# Fitting a minibinder to DNA gyrase subunit A

This site on DNA gyrase subunit A from Pseudonocardia posed a mixed chemical problem. Its helices were crowded with acidic and basic side chains, while its few oily groups were scattered between those helices and a proline-rich loop. An 85-residue, two-helix binder had to accommodate both kinds of surface.

Target sequence, possibly a single domain: MRPEGPQFSPEEHAEQLRLARERLAQLESLDLALGRWREVVEAIAASANRAEAVAALRGLLGVDENGAHSIVQLQWARLTRDTVGHIRQEIEEIRRDIDQLGG

Starting binder: SDREAELRELLRFYRLIEKQYFFHKRQLKAAERLLAEVEESGDDSDDAERRRKELEVRKRLLKRLKRRRKKFLKKYGAEIAAVAQ

The two are predicted to dock like this:
Amino acid sequence: MRPEGPQFSPEEHAEQLRLARERLAQLESLDLALGRWREVVEAIAASANRAEAVAALRGLLGVDENGAHSIVQLQWARLTRDTVGHIRQEIEEIRRDIDQLGG
Amino acid sequence: SDREAELRELLRFYRLIEKQYFFHKRQLKAAERLLAEVEESGDDSDDAERRRKELEVRKRLLKRLKRRRKKFLKKYGAEIAAVAQ
Repeated sequence: MRPEGPQFSPEEHAEQLRLARERLAQLESLDLALGRWREVVEAIAASANRAEAVAALRGLLGVDENGAHSIVQLQWARLTRDTVGHIRQEIEEIRRDIDQLGG
Repeated sequence: SDREAELRELLRFYRLIEKQYFFHKRQLKAAERLLAEVEESGDDSDDAERRRKELEVRKRLLKRLKRRRKKFLKKYGAEIAAVAQ
């Protein structure tokens, strides 16, 4: 008999919750950018360098620094409709994971 | 059945551990690329130092996540193998 099923220690549990929230925030930033992709491209093209683009995207979209860097690094191949659908599906899955973790 | 529910929960837990590991492995690679770009520009030594510190934090996190995945597979790997295809 197994005395318990799978579970995290309290410290591992808190860490998994923080990490799931970090994943969610990054994917939500990408989803937001993909929904406003013309504005994003225009903001990046108007910027002199990466730092300026990051600041512009934080102001434009209200995303954090990590989200803005992820948007700047986004490869054009990831703009396909299949990829957008997978991002939205992953967002739903992460939200369920967070609920499972009690967050 | 109760056994089916237990197996679904086991797989859900494994998939969470695996998703965390692979996501943060990609984040480490992204942080390495960012640091390389900042160091090549040479324009802002404070930014480079901040990125180095963040990279070390991500390296330690990834090691912890790798061990967590290994520990889980050691404990439940036979059950995962029996239900995975």

All structures and binding outcomes here were computed, not measured. Each round mutated the parent sequence, meaning the best binder so far, and was compared with it.

## Round 1: Positions 51 and 68

The mutations were R to K at position 51, which had formed a salt bridge with target E65, and R to Y at position 68, which had bridged target E12 and E15. The variant was predicted to bind far less strongly than the parent sequence. No reliable complex emerged. Tyrosine could not replace a positive charge, but either mutation may have been responsible.

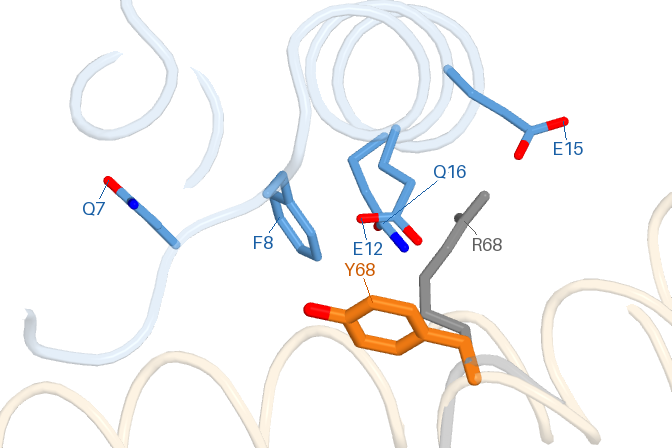
R to Y at position 68, overlaid on the earlier pose near target E12 and E15, with the old side chain gray, the new one orange and target residues blue. These views use one predicted model apiece and draw its polar contacts as dashes; the text goes by what most predictions agree on, which may be fewer bonds.

## Round 2: Positions 23 and 64

F to W at position 23 replaced a ring lying against target R23 and Q26, while R to N at position 64 replaced the partner of target E15. The model suggested a poorer binder. The pose shifted, W23 only grazed target R23, and N64 found no stable partner. Added bulk or lost charge could each have explained this.

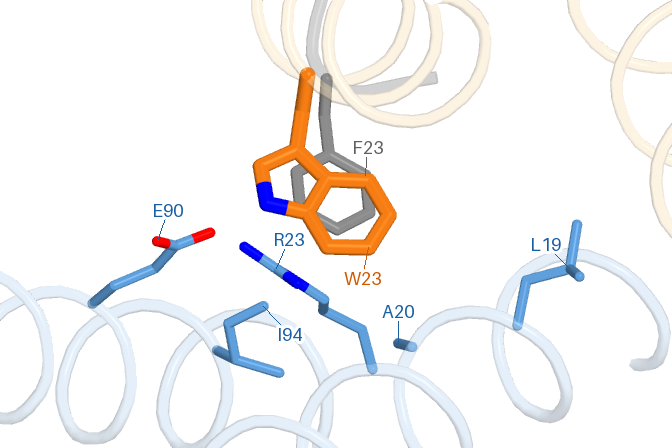
F to W at position 23 near target L19, R23 and I94, with the old binder overlaid on the new pose.

## Round 3: Position 17

I to E at position 17 changed a residue resting on target F8. In the prediction, it fell far behind the parent sequence. Its placement became uncertain, probably because a carboxylate gave up water poorly beside an oily ring.

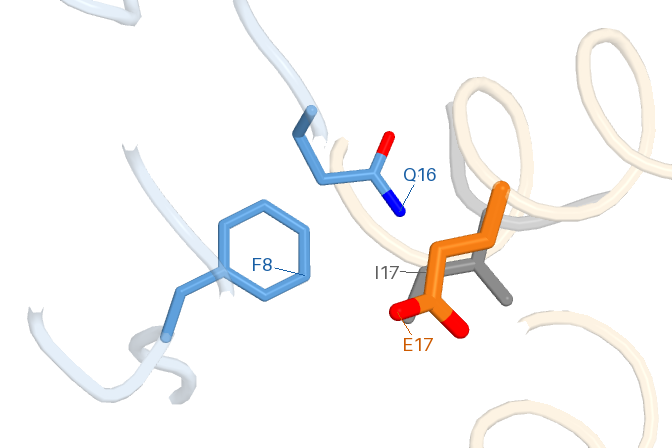
I to E at position 17 near target F8 and Q16, overlaid on the earlier pose.

## Round 4: Position 58

R to L at position 58 replaced an arginine paired with target E22. The computed effect on binding was strongly unfavorable. No dependable pose remained, suggesting that this glutamate needed a charged partner.

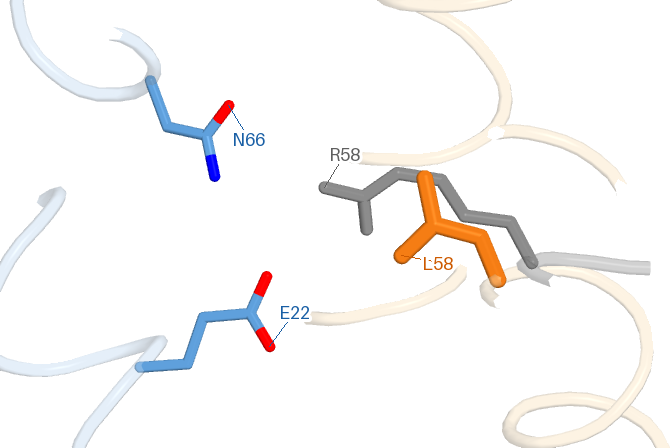
R to L at position 58 near target E22 and N66, overlaid on the earlier pose.

## Round 5: Positions 19 and 76

K to I at position 19 changed a lysine that bridged target D97 but sat near the like-charged target R23. It came with Y to F at position 76, which had touched target P6. Predicted binding was much weaker, and the complex was poorly defined. Losing the salt bridge or the hydroxyl might have mattered; the two were not separated.

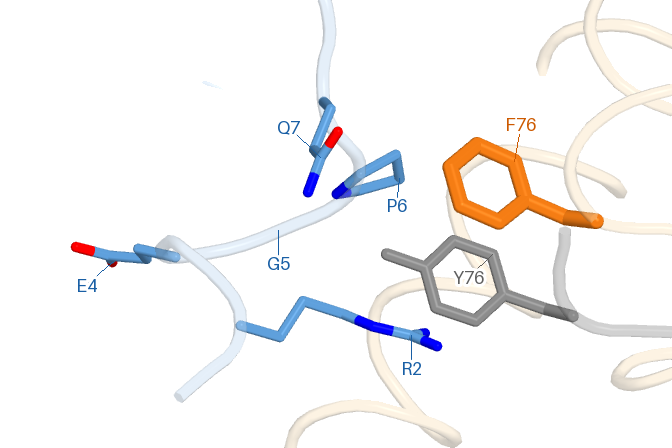
Y to F at position 76 near target E4, G5 and P6.

## Round 6: Position 76

Y to K at position 76 replaced the ring against target P6. The model pointed to a poorer binder, with no trustworthy pose. A flexible, charged chain probably covered proline less well than tyrosine had.

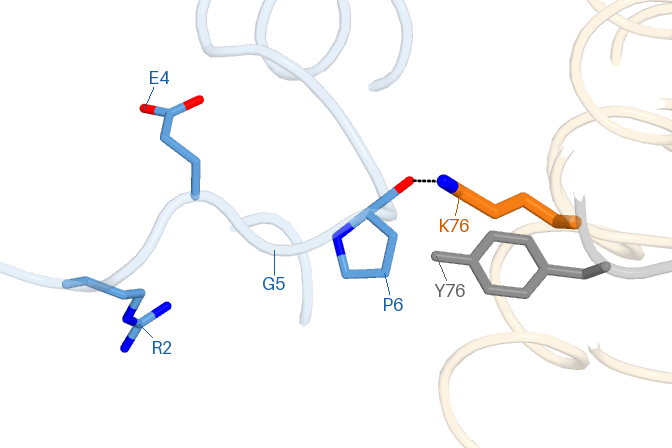
Y to K at position 76 near target R2, E4 and P6.

## Round 7: Positions 47 and 79

D to E at position 47 lengthened a residue with no stable target contact, and E to D at position 79 shortened one paired with target R2. The pair outperformed the parent sequence in the prediction, and both were carried forward. E47 just brushed target H69, while D79 lost its salt bridge. These contacts did not explain the gain.

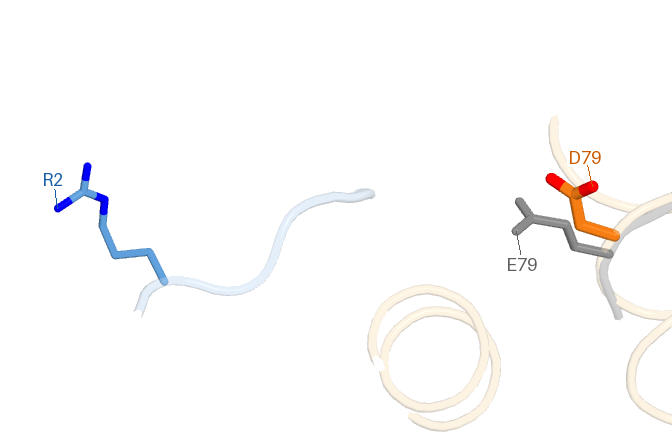
E to D at position 79 near target R2.

## Round 8: Position 34

L to Q at position 34 changed a residue nestled against target R50 and H69. The expected effect on binding was sharply unfavorable. The binder could not be placed with confidence, perhaps because the long amide fitted this spot poorly.

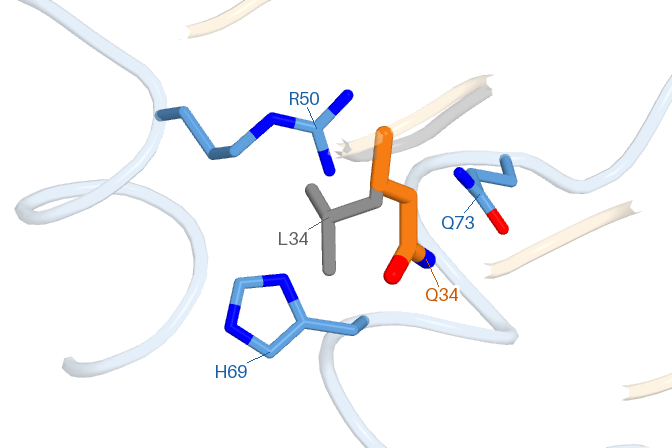
L to Q at position 34 near target R50, H69 and Q73, overlaid on the earlier pose.

## Round 9: Position 47

E to Y at position 47 replaced the glutamate brushing target H69. The variant was predicted to bind more strongly and became the parent sequence. Y47 lay against target E65, N66 and H69 and hydrogen-bonded to N66. The pose shifted, bringing binder L10 onto target P3 and drawing binder R12 away from target Q100. Tyrosine probably suited this polar patch by offering both a broad face and a hydrogen bond.

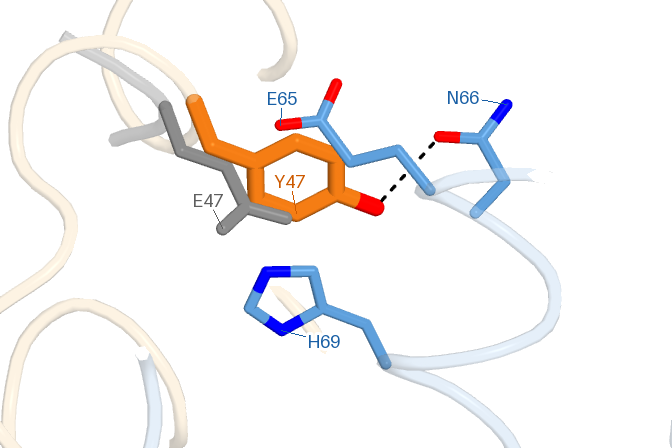
E to Y at position 47 near target E65, N66 and H69, with the old binder overlaid on the new pose.

## Round 10: Position 17

I to W at position 17 enlarged a residue that by then rested on target P6. The model indicated a much poorer binder. W17 reached target P6, Q7 and F8, but binder F13 lost target E4 and G5. The large ring may have disturbed the loop's fit despite touching more of it.

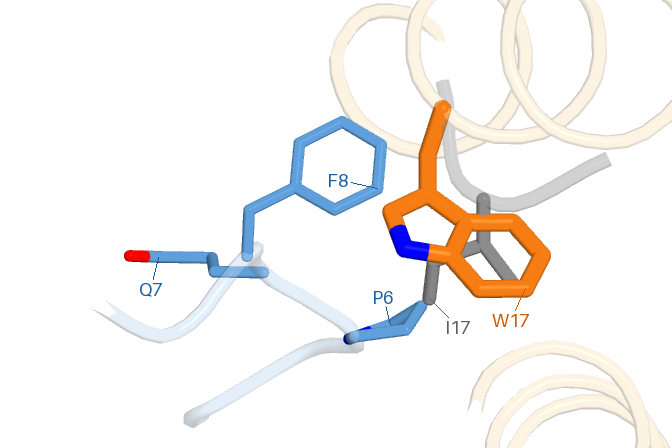
I to W at position 17 near target P6, Q7 and F8.

## Round 11: Position 27

Q to R at position 27 changed a residue lying against target R23. Its computed standing was above the parent sequence, so it was kept. R27 maintained that contact despite the like charges, while some contacts with the target's loop disappeared. Arginines can stack, but the contacts gave no clear reason for the gain.

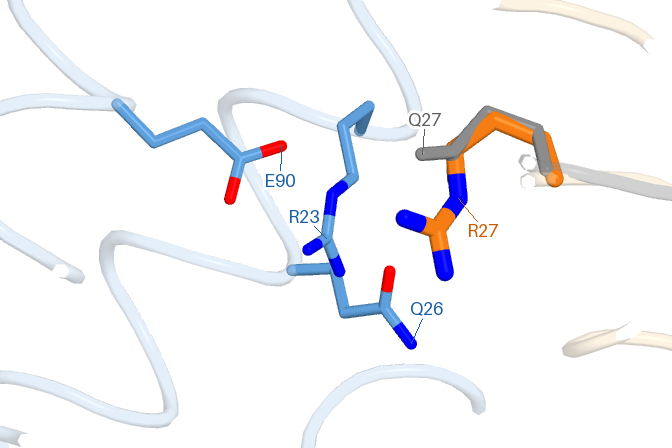
Q to R at position 27 near target R23, Q26 and E90.

## Round 12: Position 50

R to L at position 50 replaced a binder arginine paired with target E65. The predicted effect on binding was severely unfavorable. No convincing complex formed, plausibly because leucine could not pair with the acid.

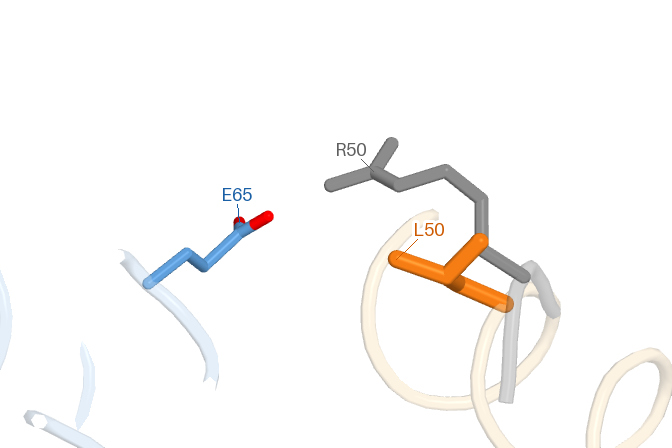
R to L at position 50 near target E65, overlaid on the earlier pose.

## Round 13: Position 24

H to W at position 24 enlarged the ring touching target L19. Binding appeared weaker in the model. W24 covered target L19 and A20, and binder L61 moved from target Q16 to E15. The extra bulk may have unsettled neighboring packing.

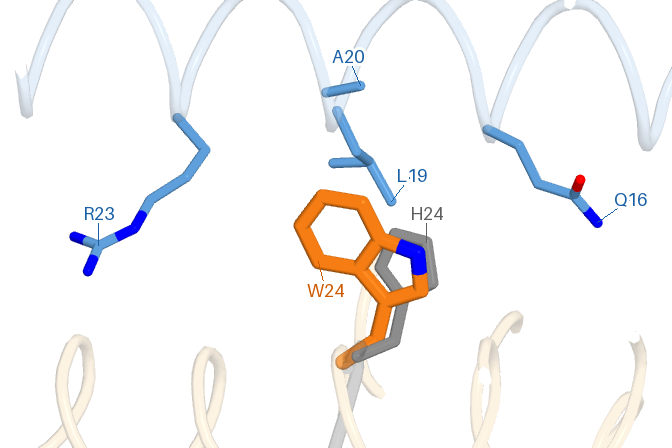
H to W at position 24 near target Q16, L19 and A20.

## Round 14: Positions 19 and 75

K to W at position 19 replaced the partner of target D97, and K to V at position 75 changed a residue grazing target M1. The result was a far poorer predicted binder. W19 touched and hydrogen-bonded to target D97, V75 had no lasting contact, and binder L16 lost target F8. As in round 5, the missing salt bridge was a plausible cause, though not an isolated one.

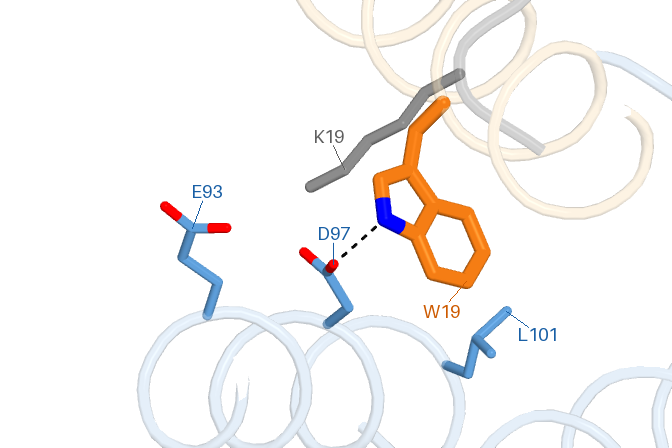
K to W at position 19 near target E93, D97 and L101.

## Round 15: Position 12

R to L at position 12 changed a residue that no longer had a stable target contact. The variant underperformed the parent sequence in the prediction. L12 met target D97, Q100 and L101, but in a different pose. That new packing may have come at the expense of a better overall arrangement.

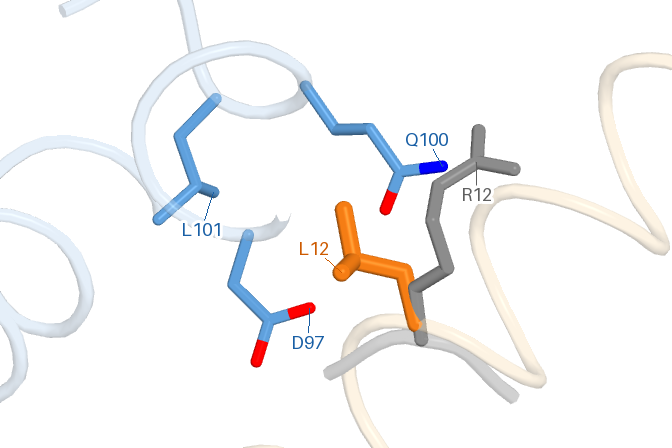
R to L at position 12 near target D97, Q100 and L101, with the old binder overlaid on the new pose.

## Round 16: Position 27

R to W at position 27 replaced the arginine beside target R23. The modelled effect on binding was unfavorable. W27 touched target L19 and R23, but binder D43 lost target A51 and binder Y47 lost its packing on target N66. Those distant losses may have outweighed any relief from charge repulsion.

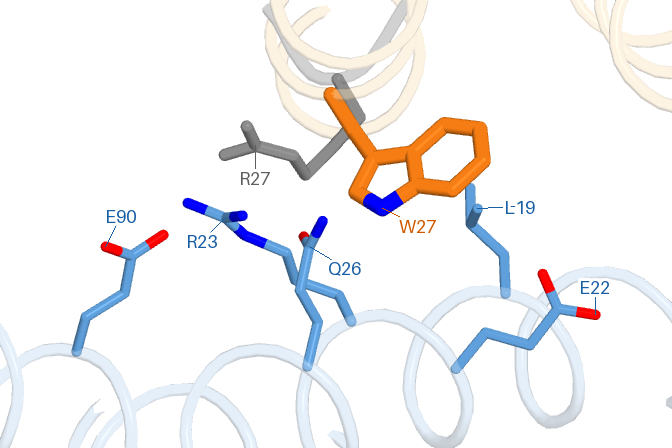
R to W at position 27 near target L19, E22 and R23.

## Round 17: Position 34

L to S at position 34 shrank a residue then lying against target H69 and Q73. The variant was predicted to bind about as strongly as the parent sequence, which was retained. S34 hydrogen-bonded to target Q73 through both backbone and side chain, perhaps offsetting losses that included binder E37's bridge to target R50. Polarity alone therefore seemed not to explain round 8, although that round had a different parent sequence.

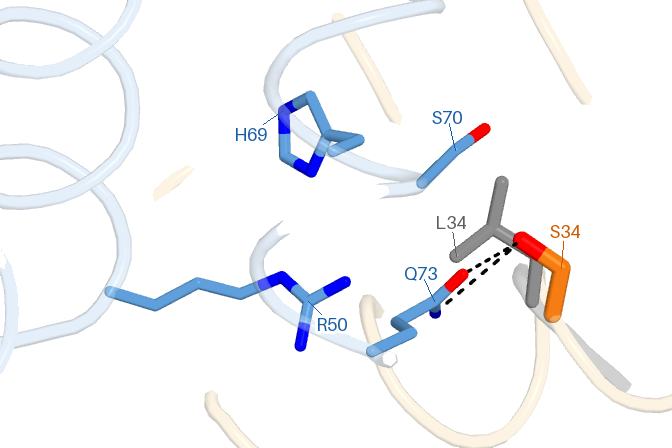
L to S at position 34 near target R50, H69 and Q73.

## Round 18: Positions 47 and 51

Y to E at position 47 replaced the ring on target E65, N66 and H69. R to F at position 51 changed a residue that by then bridged target E22 and hydrogen-bonded to target N66. The model suggested a far poorer binder. In a different pose, E47 only skimmed target R50, A51 and H69, while F51 lay against target R50. Round 9 implicated the lost tyrosine, but the lost arginine could also have contributed.

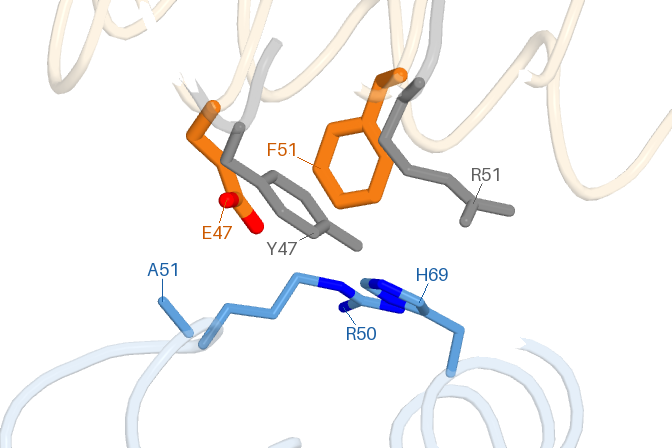
Y to E at position 47 and R to F at position 51 near target R50, A51 and H69, with the old binder overlaid on the new pose.

## Round 19: Position 50

R to K at position 50 again changed the partner of target E65. Its predicted binding roughly matched the parent sequence, which stayed in place. K50 preserved the salt bridge. Together with round 12, this suggested that positive charge mattered more than which residue supplied it.

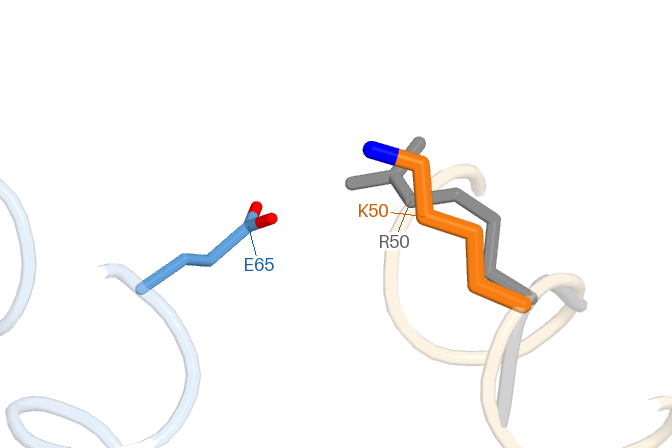
R to K at position 50 near target E65.

## What the predictions favored

The best design came from round 11 and carried Q to R at position 27, D to Y at position 47 and E to D at position 79. Its predicted binding far exceeded that of the starting binder, and its interface was modelled with confidence.

Final binder: SDREAELRELLRFYRLIEKQYFFHKRRLKAAERLLAEVEESGDDSDYAERRRKELEVRKRLLKRLKRRRKKFLKKYGADIAAVAQ

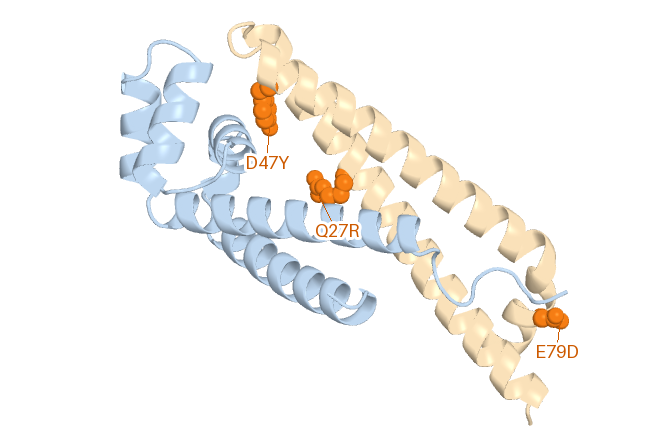
The final complex, with the target pale blue, the binder pale orange and side chains that differ from the start as orange spheres.

The predictions favored positive charges facing the target's acids. The clearest cases were binder R58 at target E22 and arginine or lysine at position 50 at target E65. Binder K19, R51, R64 and R68 also formed salt bridges, but were changed only alongside other mutations.

Elsewhere, they favored moderately sized, oily I17 on target F8, Y76 along the proline-rich loop, and Y47 against target E65, N66 and H69. Arginine was preferred at position 27 for unclear reasons, and position 34 accepted leucine or serine.

The changes to avoid were leucine in place of the charges at positions 50 and 58, an acid at 17, glutamine at 34, lysine at 76, and tryptophan at 17, 24 or 27. Extra local contacts, including those of leucine at 12, did not improve predicted binding by themselves.